Designing a minibinder against SpoVG

The binder covers a surface of SpoVG, a putative septation protein from Bacillota, made mostly of strands and their connecting loops, with a stretch of helix at one edge. Hydrophobic and aromatic side chains lie there among charged ones. Every structure and outcome here comes from computation, with nothing measured in a laboratory.

The target sequence: MQITDVRVRKIAAEGKMKAIVSVTFDNEFVVHDIKVIEGQNGLFIAMPSRKTPDGEFKDIAHPINTQTREKIQKAILGEYEKVKNEETVTEEKVEE

The starting binder, 83 residues long: SFADEERMVDAIMDVVAEMRPKSPDEKEVMAEFLLRHAMTPEGMAVFRAAGDSSPEAFMRFVRAKMAALRPQFERELRERQQQ

Each variant mutates the incumbent, the best binder so far, and is compared with it.

In the starting binder, Val9 rests on target Lys16 and Met17, Arg36 lies along target Ser49, Phe57 and Lys58 and forms a salt bridge with Asp59, and Gln83 touches target Asn65 and hydrogen-bonds to Arg69. What do Val9 to Ala, Arg36 to Tyr and Gln83 to Arg do to the interaction?

They are predicted to loosen it, and the variant has no reliable placement on the target. Alanine offers less hydrophobic surface, tyrosine cannot keep the salt bridge, and arginine brings positive charge toward target Arg69. Any of these could contribute.

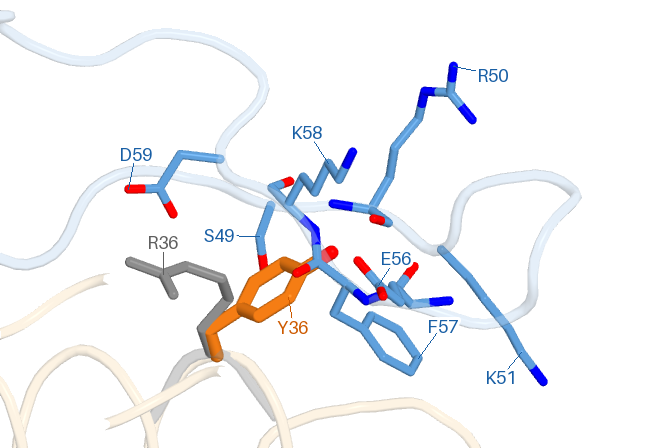
Arg36 to Tyr, overlaid on the earlier design's pose near target Ser49, Phe57, Lys58 and Asp59, with the old side chain gray, the new one orange and target residues blue. Throughout, dashed lines are the polar contacts of just the one model drawn; the text follows the consensus of the predictions, so the two can differ.

Binder Glu6 sits against target Ala12 and Met17, while Ala17 grazes target Gln40 and Ala31 rests on target Phe44. Would Glu6 to Met, Ala17 to Glu and Ala31 to Gly mature affinity?

Yes, predicted affinity rises greatly, and this variant becomes the incumbent. Met6 keeps the same partners, plausibly suiting their nonpolar side chains better than a carboxylate. Glu17 forms a salt bridge with target Lys16 and leans on Gln40, while Gly31 only brushes target Phe44. Binder Val9 also reaches target Ile37, though binder Gln72 loses its hydrogen bond to target Glu56. The mutations share the credit.

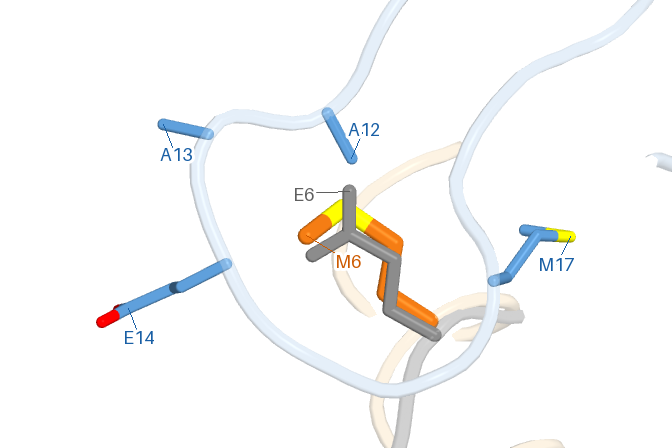
Glu6 to Met, with target Ala12, Glu14 and Met17.

Binder Glu17 now engages target Lys16 and Gln40, and Glu28, in the second helix, lies on target Phe44. Is binding increased, decreased or unchanged by Glu17 to Lys and Glu28 to Phe?

Predicted binding is sharply decreased, and no trustworthy pose emerges. Lys17 probably turns attraction to target Lys16 into repulsion, although the bulk of Phe28 may also matter.

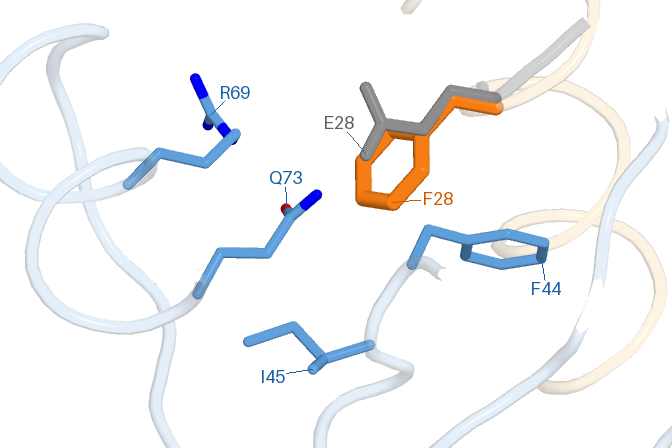
Glu28 to Phe, overlaid on the earlier design's pose near target Phe44 and Ile45.

Binder Val9 contacts target Lys16, Met17 and Ile37, Glu17 pairs with target Lys16, and Glu28 meets target Phe44. How do Val9 to Pro, Glu17 to Lys and Glu28 to Ala affect the interaction?

The modelled interaction loosens drastically, leaving the binder's position uncertain. Proline lacks the backbone hydrogen a helix needs and probably distorts the first helix. The repeated charge reversal is another suspect, so the effect of Ala28 stays hidden.

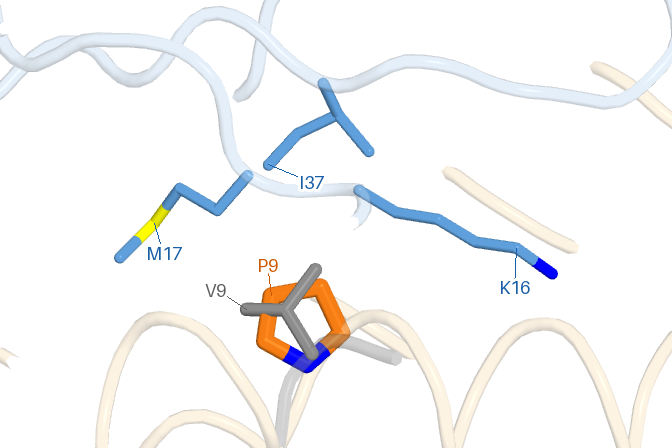
Val9 to Pro, with target Lys16, Met17 and Ile37.

Binder Glu28 touches target Phe44, and Leu35 spans target Ile37 and Phe44. Are Glu28 to Val and Leu35 to Ile affinity-maturing changes?

No, predicted affinity stays about flat, and the incumbent stands. Val28 still meets target Phe44, and Ile35 keeps target Ile37 while exchanging Phe44 for Ala46. Binder Phe2, Pro24 and Lys27 gain contacts with target Ile11, Asn41 and Gln40 respectively, but binder Glu17 loses both its partners. Gains and losses seem to cancel.

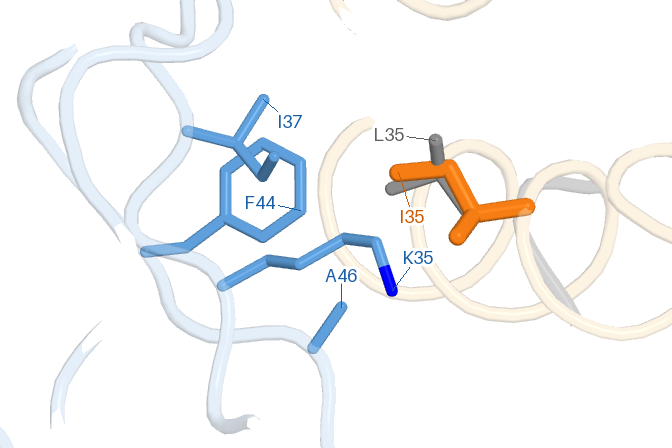
Leu35 to Ile, with target Lys35, Ile37, Phe44 and Ala46.

Binder Glu5 skims target Met17 and Lys35, Gly31 brushes target Phe44, and His37 rests on target Phe57. Does binding rise, fall or hold with Glu5 to Val, Gly31 to Tyr and His37 to Ile?

It falls steeply in the prediction, with no dependable pose. Tyrosine may be too large for a spot that has accommodated alanine and glycine, and isoleucine removes a ring from beside target Phe57. Neither explanation is tested alone.

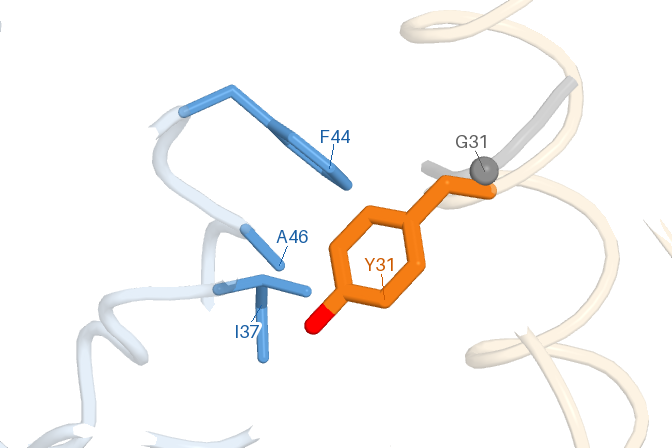
Gly31 to Tyr, overlaid on the earlier design's pose near target Ile37, Phe44 and Ala46.

Binder Asp10 hydrogen-bonds to the backbone of target Lys16, and Gln83 touches target Ile64 and Asn65 and hydrogen-bonds to Arg69. What happens to the interaction with Asp10 to Tyr and Gln83 to Thr?

It is predicted to become much looser, and the complex cannot be modelled with confidence. Both hydrogen bonds are probably at risk, since tyrosine cannot mimic a compact carboxylate and threonine has less reach than glutamine.

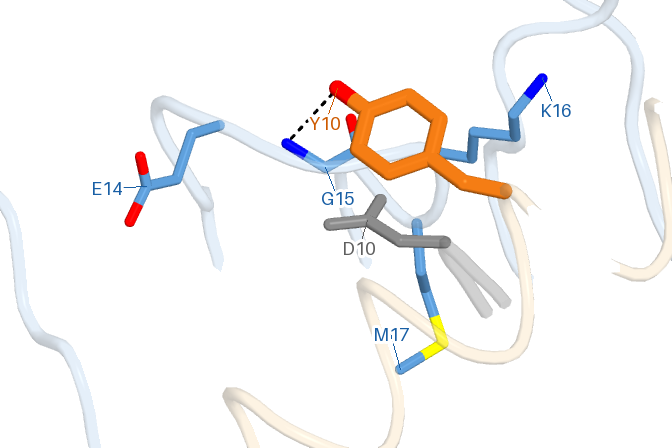
Asp10 to Tyr, with target Glu14, Gly15, Lys16 and Met17.

Binder Pro21, in a loop, grazes target Gln40, and Arg80, in the last helix, lies against target Arg69 despite their like charges. Would Pro21 to Asp and Arg80 to Asp mature affinity?

No, they severely erode predicted affinity, and no convincing pose remains. Charge alone would favor Asp80, so the contacts offer no simple explanation. The long arginine may provide useful packing, or the proline may hold its loop in shape.

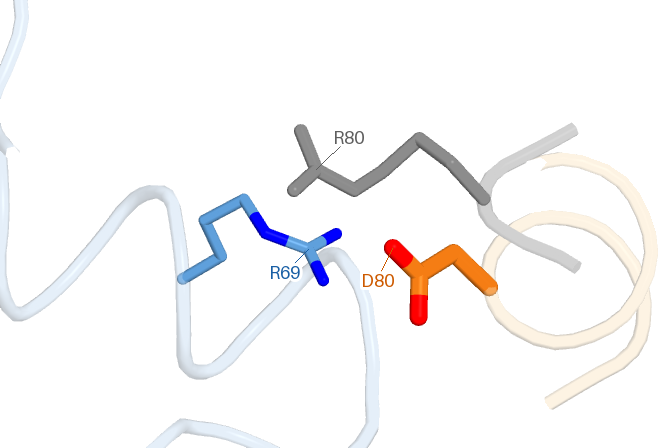
Arg80 to Asp, with target Arg69.

Binder Glu5 lies at the margin of target Met17 and Lys35, and binder Leu35 covers target Ile37 and Phe44. Do Glu5 to Lys and Leu35 to Val increase binding, decrease it or leave it unchanged?

Computed binding is greatly decreased, and the binder finds no clear placement. Isoleucine was tolerated at position 35, but the smaller valine may fall short of the hydrophobic patch. Lys5 could also be repelled by target Lys35.

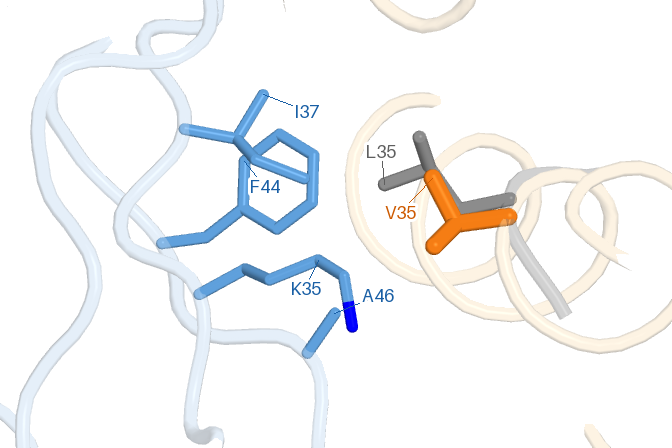
Leu35 to Val, with target Lys35, Ile37, Phe44 and Ala46.

Binder Arg20 and Lys22 occupy the loop after the first helix and make no lasting contact with the target. What do Arg20 to Lys and Lys22 to Glu do to the interaction?

They are predicted to tighten it, making this variant the incumbent. Neither new residue settles against the target, and a salt bridge from binder Asp14 to target Lys16 disappears, so the contacts do not explain the gain. An effect on loop shape or overall charge is possible.

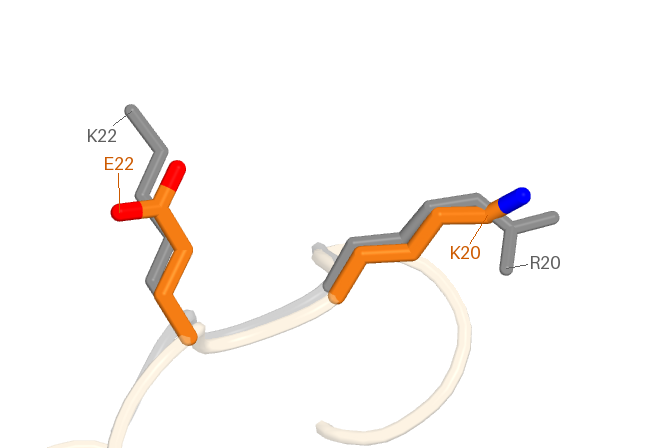
Arg20 to Lys and Lys22 to Glu, with no target residue near enough to draw.

In this incumbent, Met13 nestles against target Lys16, Ile37 and Phe44, Glu17 leans on target Gln40, and Pro21 just reaches the same glutamine. Would Met13 to Phe, Glu17 to Leu and Pro21 to Trp count as affinity maturation?

No, predicted affinity drops heavily, without a credible pose. A rigid ring may not fit where flexible methionine does, and the other two mutations put hydrophobic bulk beside a polar target loop.

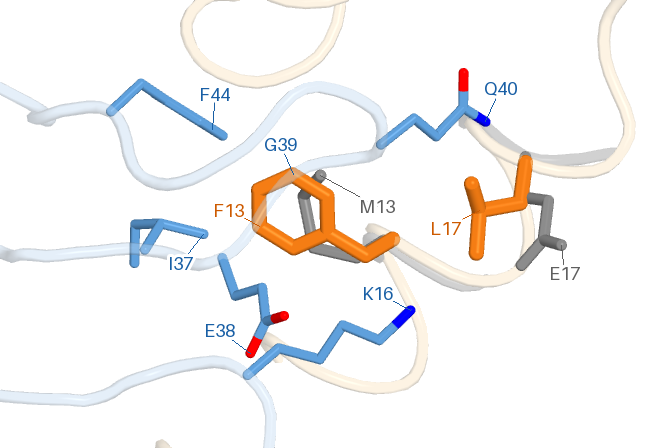
Met13 to Phe and Glu17 to Leu, overlaid on the earlier design's pose near target Lys16, Ile37, Gln40 and Phe44.

Binder Gln72 has only a glancing contact with target Glu56, while Gln83 touches target Ile64 and Asn65 and hydrogen-bonds to Arg69. Which way does binding move with Gln72 to Ile and Gln83 to Arg?

Predicted binding is strongly decreased. Ile72 remains marginal to target Glu56, but Arg83 merely brushes target Ile64 and Thr66 and loses the hydrogen bond. That makes position 83 the likelier cause: glutamine can accept a hydrogen bond from target Arg69, whereas an arginine side chain cannot.

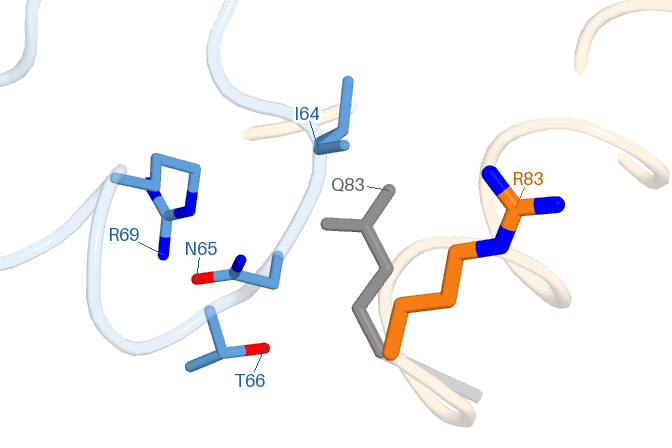
Gln83 to Arg, with target Ile64, Asn65, Thr66 and Arg69.

Binder Met13 bridges target Lys16, Ile37 and Phe44, and Arg80 lies against target Arg69. How does the interaction respond to Met13 to Val and Arg80 to Lys?

It is expected to loosen greatly, and the modelled pose is unreliable. Valine is shorter and less suited to a helix, so it probably cannot span methionine's three partners. Lysine keeps the charge at position 80 but lacks arginine's flat end, which may also matter.

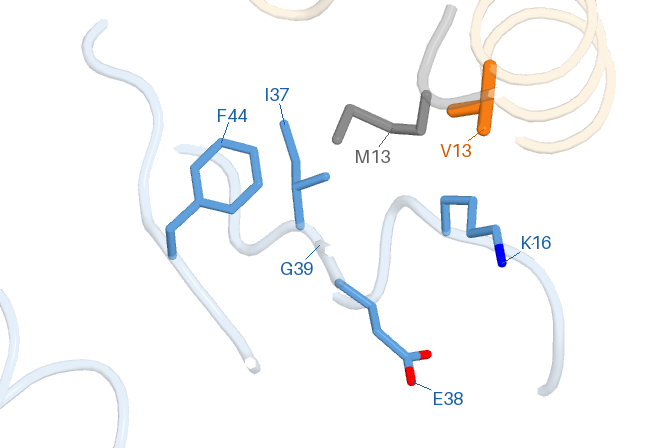
Met13 to Val, with target Lys16, Ile37 and Phe44.

Binder Phe2 sits on target Lys10, Met17 and Ile20, Met13 on target Lys16, Ile37 and Phe44, and Glu32 on target Phe44. Do Phe2 to Tyr, Met13 to Lys and Glu32 to Trp mature affinity?

No, they erode it deeply in the prediction, and no secure pose appears. Lys13 would put a positive charge between hydrophobic residues and target Lys16, a likely penalty. The added hydroxyl of Tyr2 and the bulk of Trp32 could compound it.

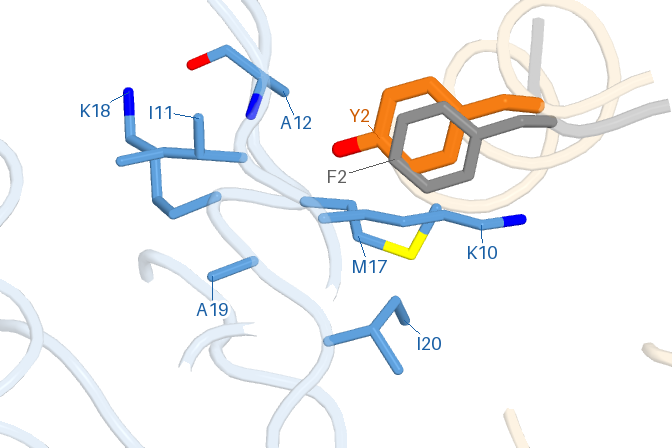
Phe2 to Tyr, overlaid on the earlier design's pose near target Lys10, Met17 and Ile20.

With binder Phe2 on target Lys10, Met17 and Ile20, and Glu32 on target Phe44, is binding increased, decreased or unchanged by Phe2 to Leu and Glu32 to Ile?

Predicted binding is decreased. Leu2 touches target Ile11 in place of those three partners, and binder Met6 shifts from target Ala12 to Ile11. Ile32 still meets target Phe44. The lost contacts suggest that leucine covers less of this patch than the aromatic ring does.

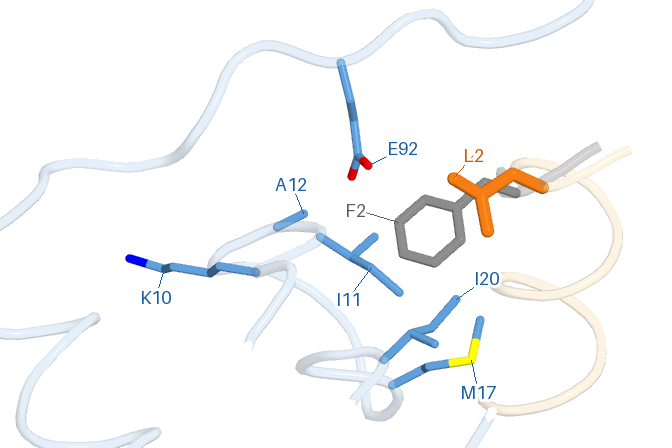
Phe2 to Leu, with target Lys10, Ile11, Met17 and Ile20.

Early in the binder's second helix, Asp25 has no persistent target contact, while Lys27 touches target Gln40 and hydrogen-bonds to Asn41. What do Asp25 to Glu and Lys27 to Glu do to the interaction?

The predicted interaction tightens, and this variant becomes the incumbent. Glu25 stays clear of the target. Glu27 lies against target Gly39 and Gln40, keeps a hydrogen bond to Asn41 and adds others to the backbone of Gln40 and Asn41. A carboxylate can accept bonds from backbone NH groups, which lysine's amine cannot, so Glu27 is the likelier contributor. Binder Asp14 regains its salt bridge to target Lys16 and binder Pro24 meets target Asn41, though binder Leu35 loses target Phe44.

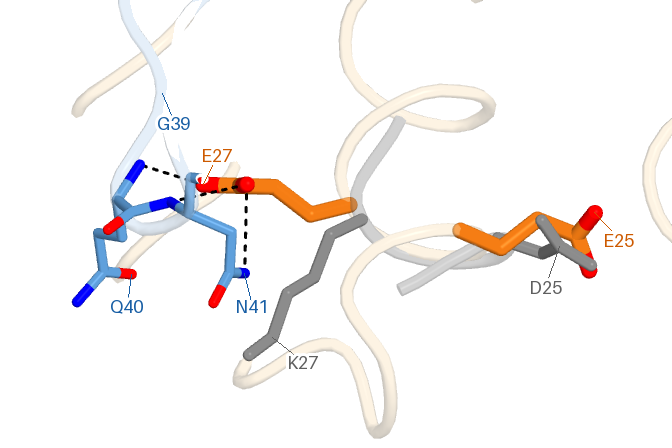
Lys27 to Glu and Asp25 to Glu, with target Gly39, Gln40 and Asn41.

Binder Glu17 again pairs with target Lys16 and touches Gln40, and Arg80 still lies against target Arg69. Are Glu17 to Gln and Arg80 to Leu affinity-maturing changes?

No, they erode predicted affinity. Gln17 keeps target Gln40 but has no charge for the salt bridge. Leu80 still touches target Arg69, while binder Gln83 loses target Asn65. Removing the like-charge pair apparently does not offset these losses.

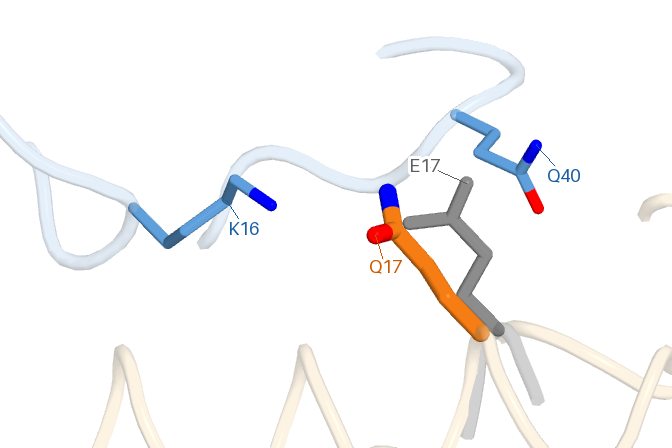
Glu17 to Gln, with target Lys16 and Gln40.

The best design overall carries Glu6 to Met, Ala17 to Glu, Arg20 to Lys, Lys22 to Glu, Asp25 to Glu, Lys27 to Glu and Ala31 to Gly. It is predicted to bind far better than the start, with a confidently modelled interface.

Its sequence: SFADEMRMVDAIMDVVEEMKPESPEEEEVMGEFLLRHAMTPEGMAVFRAAGDSSPEAFMRFVRAKMAALRPQFERELRERQQQ

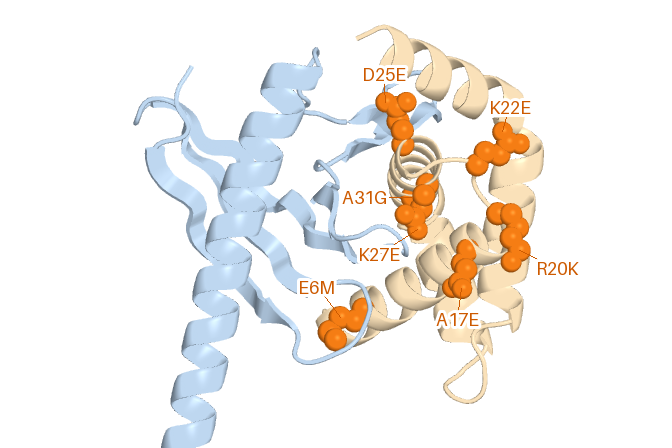
The whole final complex, with the target pale blue, the binder pale orange and side chains that differ from the start as orange spheres.

What does this target want from a binder? Since mutations always came in groups, preferences at single positions are inferences. The predictions favor a hydrophobic face of binder Phe2, Met6, Val9, Met13 and Leu35 over target Met17, Ile20, Ile37 and Phe44, with an aromatic ring at 2, a long flexible chain at 13, leucine or isoleucine at 35 and a small residue at 31.

Around that face they favor binder acids: Asp10 at the backbone of target Lys16, Asp14 and Glu17 near its charge, and Glu27 at the loop holding target Gln40 and Asn41. Farther along, they favor keeping binder Arg36 paired with target Asp59, binder His37 and Thr40 on target Phe57, and binder Arg80 and Gln83 beside target Arg69. They disfavor positive charge near target Lys16, proline within the first helix, extra bulk around target Phe44, and giving up the hydrogen bonds at binder positions 10 and 83.